# Fitting a minibinder to a Flavobacterium DUF4402 protein

The surface in question is a spread of beta strands on a DUF4402 domain-containing protein from Flavobacterium. Aromatic side chains lie among polar ones, with an acidic loop at one edge and exposed hydrophobic loop residues at another. A 64-residue minibinder with two helices covers this surface, mostly with its first helix.

Target sequence: MKKIIYCLFLTAALITSCSSSDDFEVTTPDGFATTPVSGVIYDESFVIGGGTSRAIELNGTSSLYIYLDANVIGCDSEVESPIWISVPATVGTYSRSQGEMTLQFRDVNSDDFEGSLDAEIEIISITETTVKGKVKATGFYEDENNINGTFEVIYCSL

Starting binder sequence: MDNLSKAQKIFLLAADQFKYSAVNVLIKSGMKKLTEEDLEKLKKRLEDLIEAAEEVIEEAKENQ

This is the structural model for those sequences.
Amino acid sequence: MKKIIYCLFLTAALITSCSSSDDFEVTTPDGFATTPVSGVIYDESFVIGGGTSRAIELNGTSSLYIYLDANVIGCDSEVESPIWISVPATVGTYSRSQGEMTLQFRDVNSDDFEGSLDAEIEIISITETTVKGKVKATGFYEDENNINGTFEVIYCSL
Amino acid sequence: MDNLSKAQKIFLLAADQFKYSAVNVLIKSGMKKLTEEDLEKLKKRLEDLIEAAEEVIEEAKENQ
Repeated sequence: MKKIIYCLFLTAALITSCSSSDDFEVTTPDGFATTPVSGVIYDESFVIGGGTSRAIELNGTSSLYIYLDANVIGCDSEVESPIWISVPATVGTYSRSQGEMTLQFRDVNSDDFEGSLDAEIEIISITETTVKGKVKATGFYEDENNINGTFEVIYCSL
Repeated sequence: MDNLSKAQKIFLLAADQFKYSAVNVLIKSGMKKLTEEDLEKLKKRLEDLIEAAEEVIEEAKENQ
């Protein structure tokens, strides 16, 4: 308890001591960052550089499968990215806690992986070429696996 | 999720991982890039899912 309280007070003091800037938005009221997806994945800093998405219909239900990557990738790229998401292929907001979507963190340097039980995603738009949204998540086993922010990814035909 | 046991959470996560592997196989098959290693990983994720399901089943028997 004392270490947690000390960290919170230090963080609050640093925030109040730092100059604020109107040029930055950290999060919206629902906790999504307004900047591109970033965070930490298996001890490496992650900043989104690109991604792909594919829609697959099974038994009358269409799902969107999204890969987020630190590099620019295309529809012919290897499907081995640090973030994988499964979500309904429709505009809306979805959460893992309601059983509506899934998200996994993957270590691209090994076979290590884990899921998230707190992931939330908004699919803002789906066009013939592009899927836009915002996502936030922490890992189930390692809360140091985390991301938050916006994405814009290529829509690939399957 | 608040009322789920640890075994139930692990089971849900194992099911998610199996889905990842299955979708990966489908996409790689369509790209003509599927490998034997991909199939071995799929089988491993199925084994993990079965083990997680067994823990949930055992927990359910204890609560009868």

Every structure and binding outcome here is a computational prediction, not a measurement. A script picks the substitutions, and each variant is built on and compared with the best design so far, called the reference.

## 1. Tyr20Phe and Lys43Ile

Binder Tyr20, in the first helix, touches target Trp84 and Gln104 and hydrogen-bonds to Arg106. Binder Lys43, in the second helix, has no stable target contact. With both substitutions, computed binding goes up, and this variant becomes the reference.

Phe20 leaves target Arg106 and settles among Tyr65, Trp84, Ile85, Ser86, Thr102, Leu103 and Gln104. Binder Lys19 gains hydrogen bonds to target Ser86 and Thr102. Losing the hydroxyl probably lets the ring sit against the strands without burying a polar group. Ile43 stays off the interface, though its contribution is not isolated.

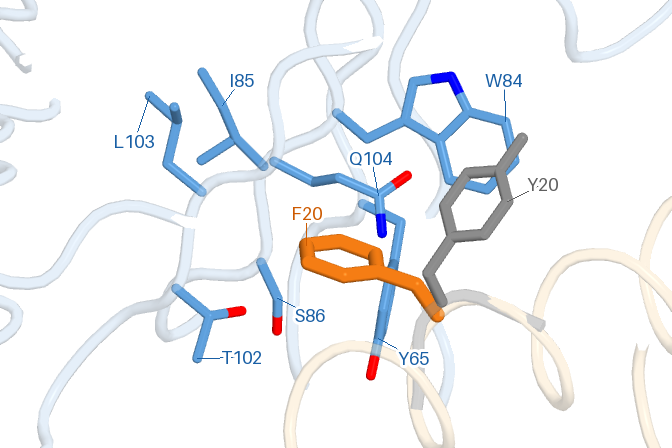
Tyr20Phe near target Tyr65, Trp84 and Gln104, with the old binder overlaid on the new pose, the old side chain gray, the new one orange and target residues blue. The close-ups each come from a single predicted structure, whose polar contacts are dashed; some don't hold up in repeat predictions, and the text doesn't count them.

## 2. Lys33Arg

In the loop between the binder's helices, Lys33 hydrogen-bonds to the backbone of target Asp76 and touches Glu78. Arginine leaves computed binding about the same and is not adopted. The Glu78 contact goes but the hydrogen bond survives, suggesting that either positive side chain can serve this acidic loop.

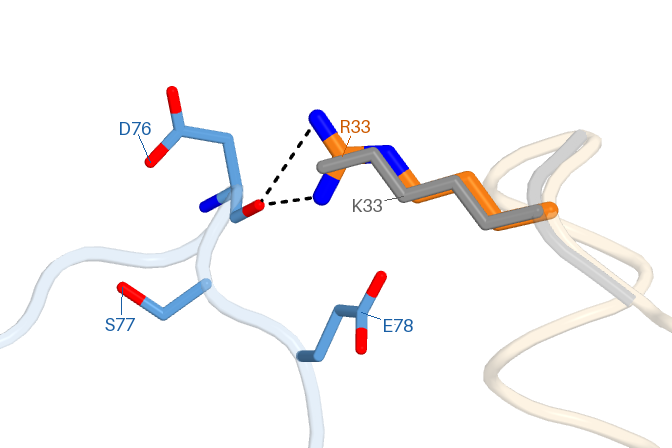
Lys33Arg beside target Asp76, Ser77 and Glu78, with the old binder overlaid on the new pose.

## 3. Lys61Met

Lys61 sits late in the binder's second helix, without a lasting target contact. The variant is neither a better nor a poorer predicted binder, so the reference stands. Methionine finds no partner either, which likely explains the indifference.

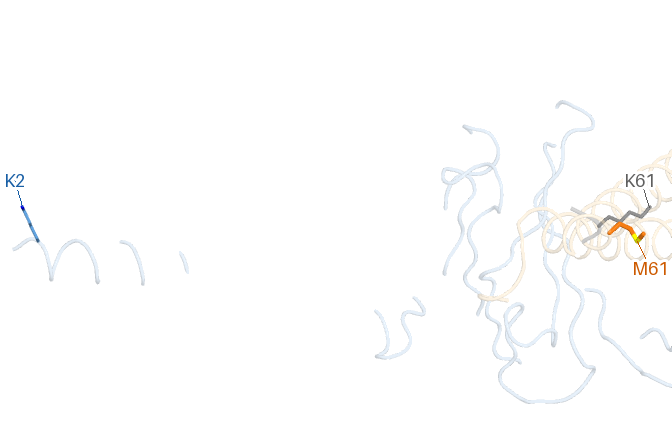
Lys61Met, shown with target Lys2.

## 4. Met31Asn

At the end of the binder's first helix, Met31 rests against target Asp76. Computed binding goes down with asparagine, and methionine stays. Asn31 only grazes target Arg54, Cys75 and Asp76, so the shorter, polar side chain seems unable to match methionine's fit against the loop.

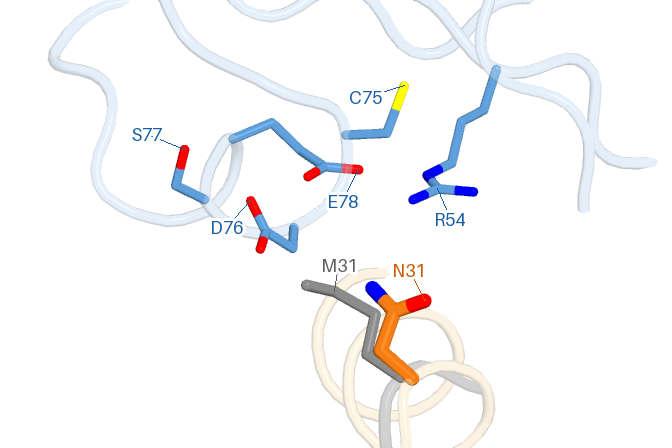
Met31Asn with target Arg54 and the loop from Cys75 to Glu78.

## 5. Leu13Val and Met31Phe

Binder Leu13, in the first helix, lies against target Gly115, Leu117 and Phe140, while binder Met31 meets target Asp76. Changing both gives a much poorer predicted binder, which is set aside.

Val13 loses target Leu117 and Phe140, instead touching Glu114 and Gly115 and making a backbone hydrogen bond with Gln104. Phe31 spreads along target Asp76, Ser77 and Glu78. Valine may be too short to reach the hydrophobic patch, but the bulky new ring could also be displacing the helix.

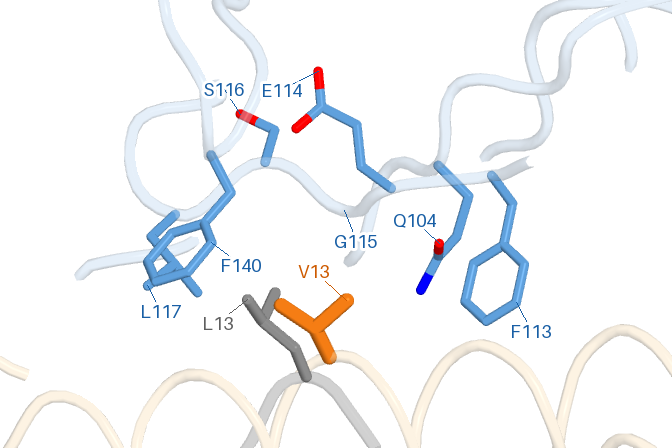
Leu13Val among target Gln104, Glu114, Gly115, Leu117 and Phe140.

## 6. Lys19Gln and Phe20Tyr

Binder Lys19 hydrogen-bonds to target Ser86 and Thr102, and its neighbor Phe20 nestles against the strands around target Trp84. With glutamine at one position and tyrosine restored at the other, computed binding goes down sharply. Neither is kept.

Tyr20 returns to target Trp84, Gln104 and Arg106, while Gln19 bonds to target Ser86 but not Thr102. This fits the idea that the hydroxyl draws the ring into a less favorable position, although losing the lysine may also matter.

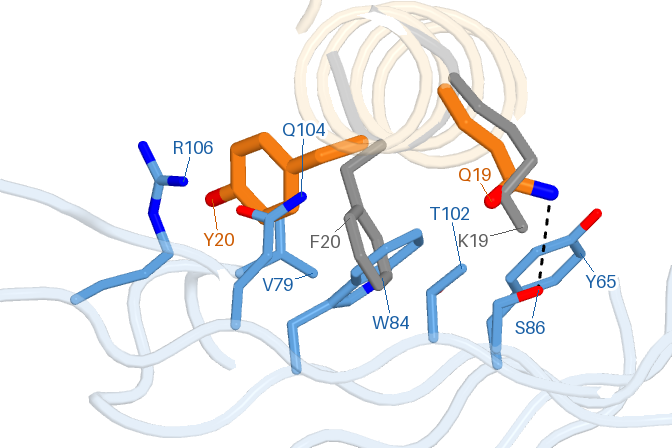
Phe20Tyr and Lys19Gln with target Trp84, Ser86, Thr102, Gln104 and Arg106.

## 7. Ala60Leu

Binder Ala60, in the second helix, lies outside the interface. Computed binding holds about level with leucine, and the reference is unchanged. Leu60 gains no stable contact. Binder Lys19 loses its hydrogen bond to target Thr102, suggesting that this bond is dispensable.

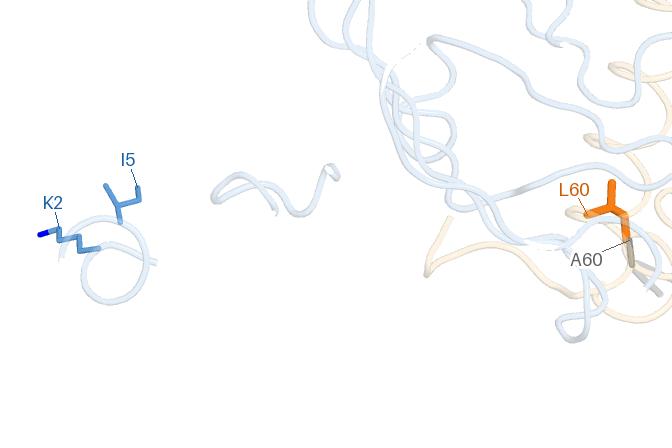
Ala60Leu, shown with target Lys2 and Ile5.

## 8. Gln64Tyr

The binder's C-terminal Gln64 has no regular partner on the target. Tyrosine makes a comparable predicted binder and is not carried forward. It has no partner either, and an aromatic ring presumably adds little without a surface to lie against.

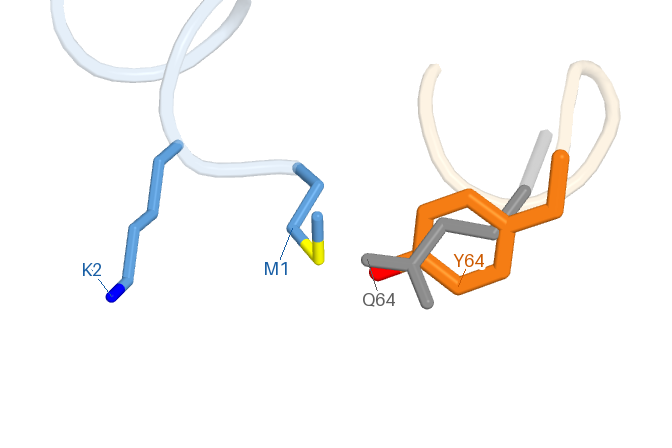
Gln64Tyr, shown with target Met1 and Lys2.

## 9. Arg45Glu

Arg45 reaches from the binder's second helix to target Phe113. Reversing its charge sends computed binding far down, so arginine remains.

Glu45 hardly reaches the ring. Arginine's long, flat-ended, positive side chain suits an aromatic face, whereas glutamate is shorter and negative. Losing that pairing is the likely cause, perhaps compounded by the acidic character of the target.

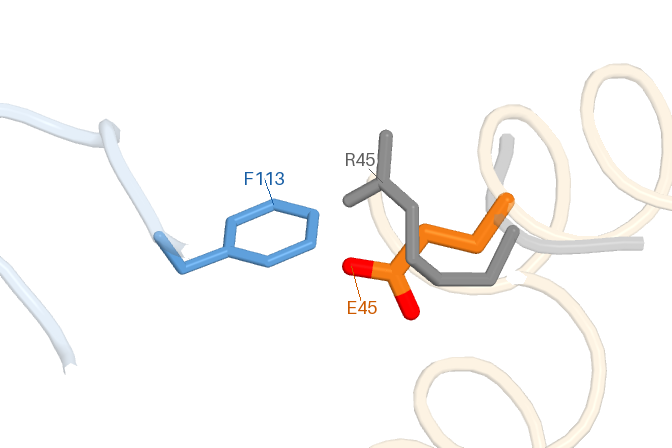
Arg45Glu beside target Phe113.

## 10. Lys9Ile

Early in the binder's first helix, Lys9 lies across target Leu117 and Phe140. The isoleucine variant is a poorer predicted binder and is dropped.

Ile9 touches the same residues, but binder Met1 loses its contact with target Leu117. Lysine's flexible carbon chain may share this patch more easily than a branched side chain can, though the contacts offer only a partial explanation.

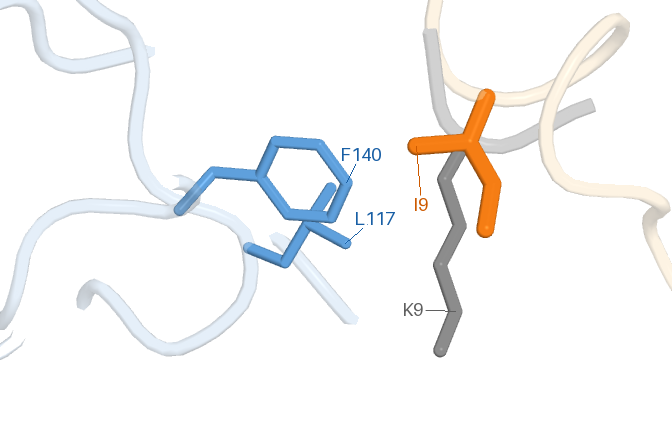
Lys9Ile with target Leu117 and Phe140.

## 11. Asp16Ser and Ala60Glu

Binder Asp16, in the first helix, forms a salt bridge with target Arg96 and touches Thr102, while binder Ala60 is off the interface. Together, the substitutions make little difference to computed binding, and the reference stays.

Ser16 keeps the Thr102 contact without the salt bridge, and Glu60 remains unengaged. A new backbone hydrogen bond between binder Leu12 and target Arg96 may compensate, or the bridge may simply be worth little.

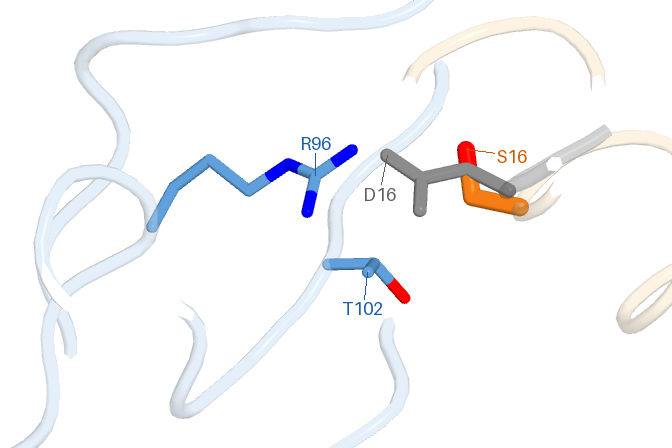
Asp16Ser with target Arg96 and Thr102.

## 12. Gln8Tyr and Leu13Ile

In the binder's first helix, Gln8 has no persistent contact, while Leu13 covers target Gly115, Leu117 and Phe140. Computed binding goes down for this pair, and neither is retained.

Tyr8 stays free and Ile13 keeps leucine's partners, but binder Met1 lets go of target Arg96, Ser97 and Leu117. Isoleucine's branch near the backbone may alter the fit, or the tyrosine may disturb the binder's N-terminus.

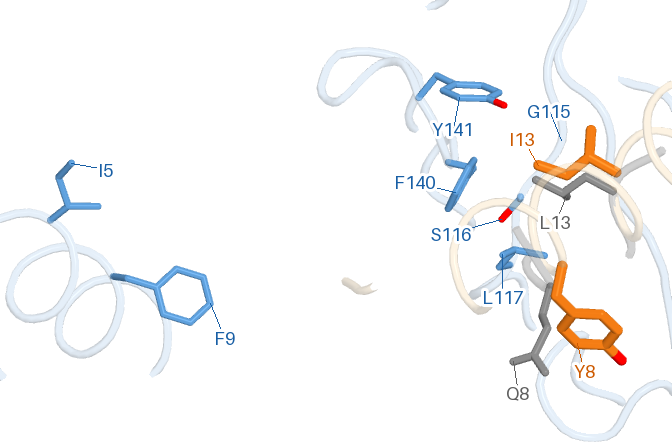
Leu13Ile and Gln8Tyr with target residues including Gly115, Leu117, Phe140 and Tyr141.

## 13. Ala60Ser and Gln64Leu

Neither Ala60 nor Gln64 of the binder holds on to the target. The variant is about as good a predicted binder as the reference, which remains in place. Both new residues stay off the interface, and the bond from binder Lys19 to target Thr102 again disappears at no evident cost.

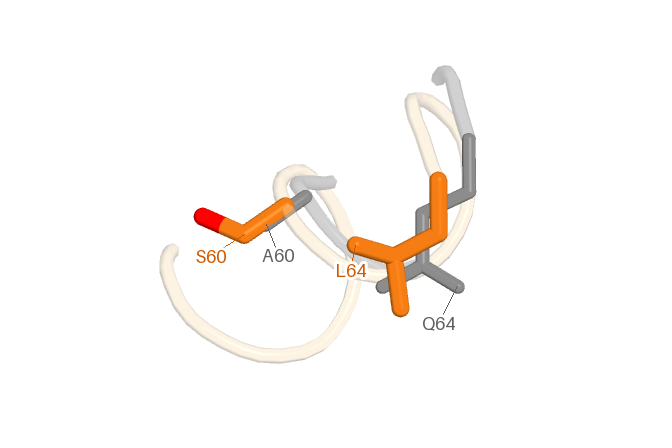
Ala60Ser and Gln64Leu, with the old binder overlaid on the new pose and no target residue near enough to draw.

## 14. Leu13Glu and Lys19Glu

Binder Leu13 contacts target Gly115, Leu117 and Phe140, and binder Lys19 bonds to target Ser86 and Thr102. Glutamate at both positions makes a far poorer predicted binder, which is discarded.

Glu13 leaves the hydrophobic patch and lies against target Glu114, another negative residue. Glu19 still finds hydrogen bonds, to target Tyr65 and Ser86. Position 13 therefore looks the likelier culprit, although the charge reversal at 19 cannot be excluded.

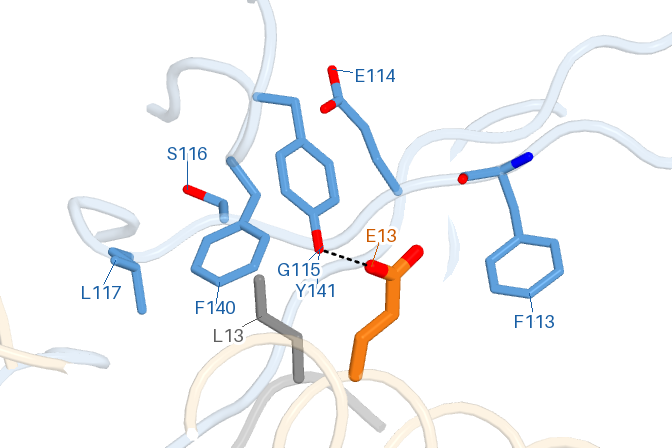
Leu13Glu with target Glu114, Gly115, Leu117 and Phe140.

## 15. Val23Ile

Val23, in the binder's first helix, touches target Tyr65. Computed binding is essentially unchanged with isoleucine, so valine stays. Ile23 keeps that contact and also reaches target Ile56. There appears to be room for the extra carbon, but little reward for it.

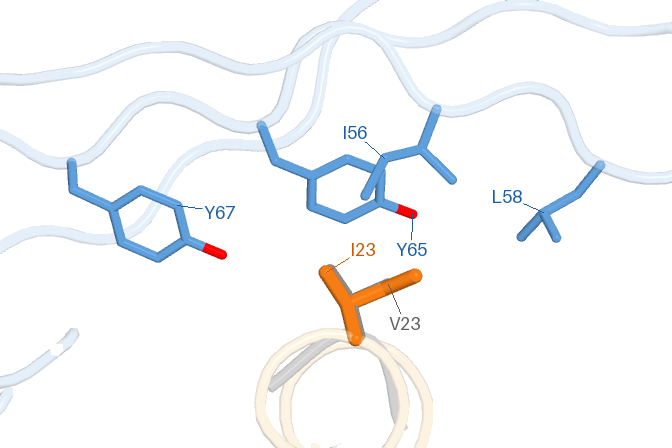
Val23Ile among target Ile56, Leu58, Tyr65 and Tyr67.

## 16. Lys9Phe and Lys19Tyr

Binder Lys9 rests on target Leu117 and Phe140, while binder Lys19 bonds to target Ser86 and Thr102. When both become aromatic, computed binding goes down steeply, and the lysines are kept.

The prediction cannot place this binder reliably, so there are no trustworthy contacts to explain the loss. Added bulk or lost positive charge at either position could contribute.

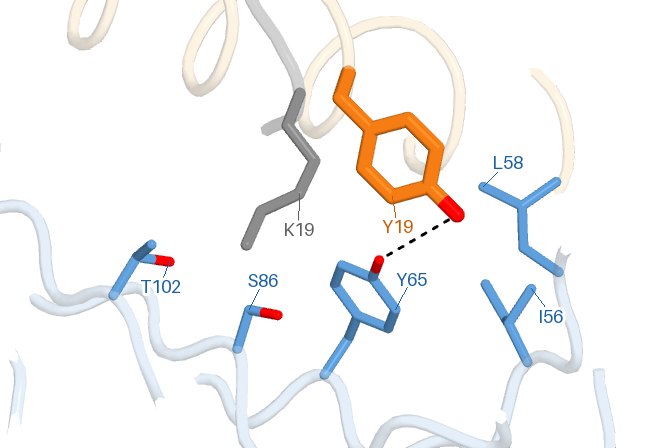
Lys19Tyr, shown with target residues including Tyr65, Ser86 and Thr102.

## 17. Leu4Asn

Leu4, in the binder's N-terminal loop, has no settled target contact. Asparagine yields a similar predicted binder and is not adopted. Asn4 is likewise unengaged, and a new contact between binder Met31 and target Ser77 brings no apparent benefit.

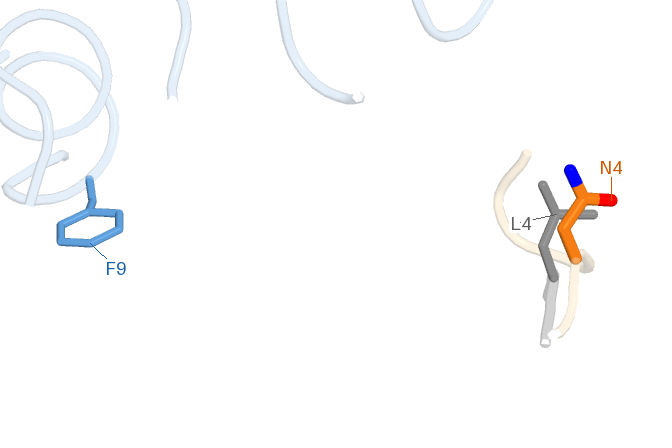
Leu4Asn, shown with target Phe9.

## 18. Phe20Leu

Binder Phe20 touches target Tyr65 and the stretches from Trp84 to Ser86 and Thr102 to Gln104. Leucine makes a better predicted binder, which becomes the reference.

Leu20 contacts only target Tyr65 and Ser86. However, binder Asn24 gains hydrogen bonds to target Tyr67 and the Val79 backbone, and binder Lys19 meets target Tyr65 while giving up its bond to Thr102. A smaller nonpolar side chain may let the helix settle so that its neighbors fit better.

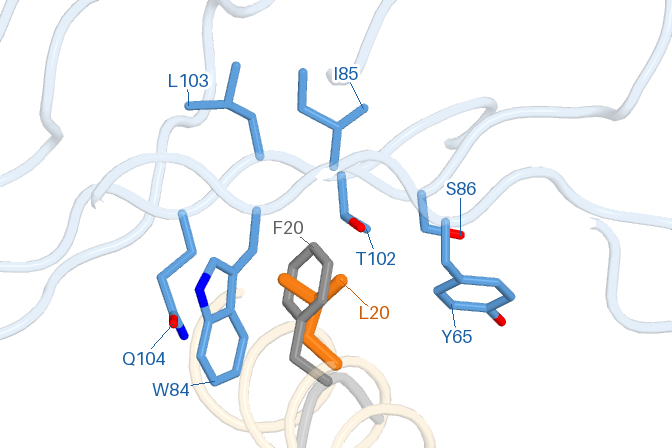
Phe20Leu among target Tyr65, Trp84, Ser86, Thr102 and Gln104.

## What this target wants from a binder

The best design overall carries Tyr20Leu and Lys43Ile relative to the start. It is a far better predicted binder than the starting design, and its interface is modelled with confidence.

Final binder sequence: MDNLSKAQKIFLLAADQFKLSAVNVLIKSGMKKLTEEDLEKLIKRLEDLIEAAEEVIEEAKENQ

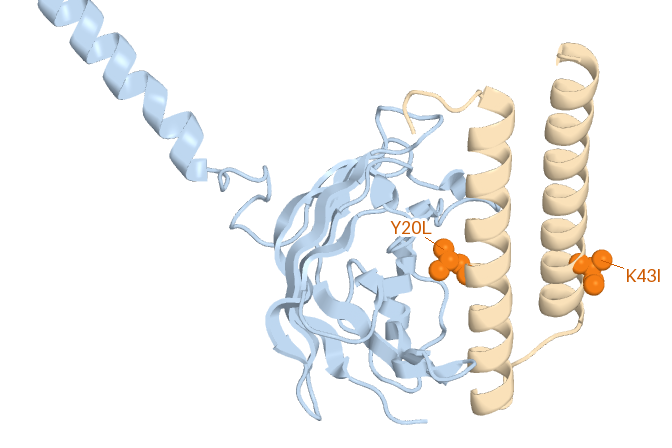
The final complex, with the target pale blue, the binder pale orange and the side chains changed by Tyr20Leu and Lys43Ile as orange spheres.

The predictions favor an interface carried by the binder's first helix, with a moderately sized nonpolar residue at position 20. Leucine is preferred to phenylalanine, and tyrosine appears least suitable. At the target's Leu117 and Phe140 patch, they favor binder Lys9 and Leu13. Every variant replacing either lowers computed binding, although Leu13 is never changed alone.

Toward the target's acidic loop, the binder fares better with methionine than asparagine at 31, and accepts lysine or arginine at 33. On the second helix, Arg45 against target Phe113 is strongly preferred to glutamate. Binder Gln17 and Asn24 supply hydrogen bonds, Ile27 supplies hydrophobic contact, and Lys28 and Lys41 form salt bridges, but no variant tests them.

The models tolerate serine at binder position 16, isoleucine at 23, and the substitutions tried at 4, 60, 61 and 64. They argue against beta-branched residues at 9 and 13, and against negative charge at 13 or 45. Lys19 is also safest left alone, since every variant replacing it is a much poorer predicted binder, though always alongside another substitution.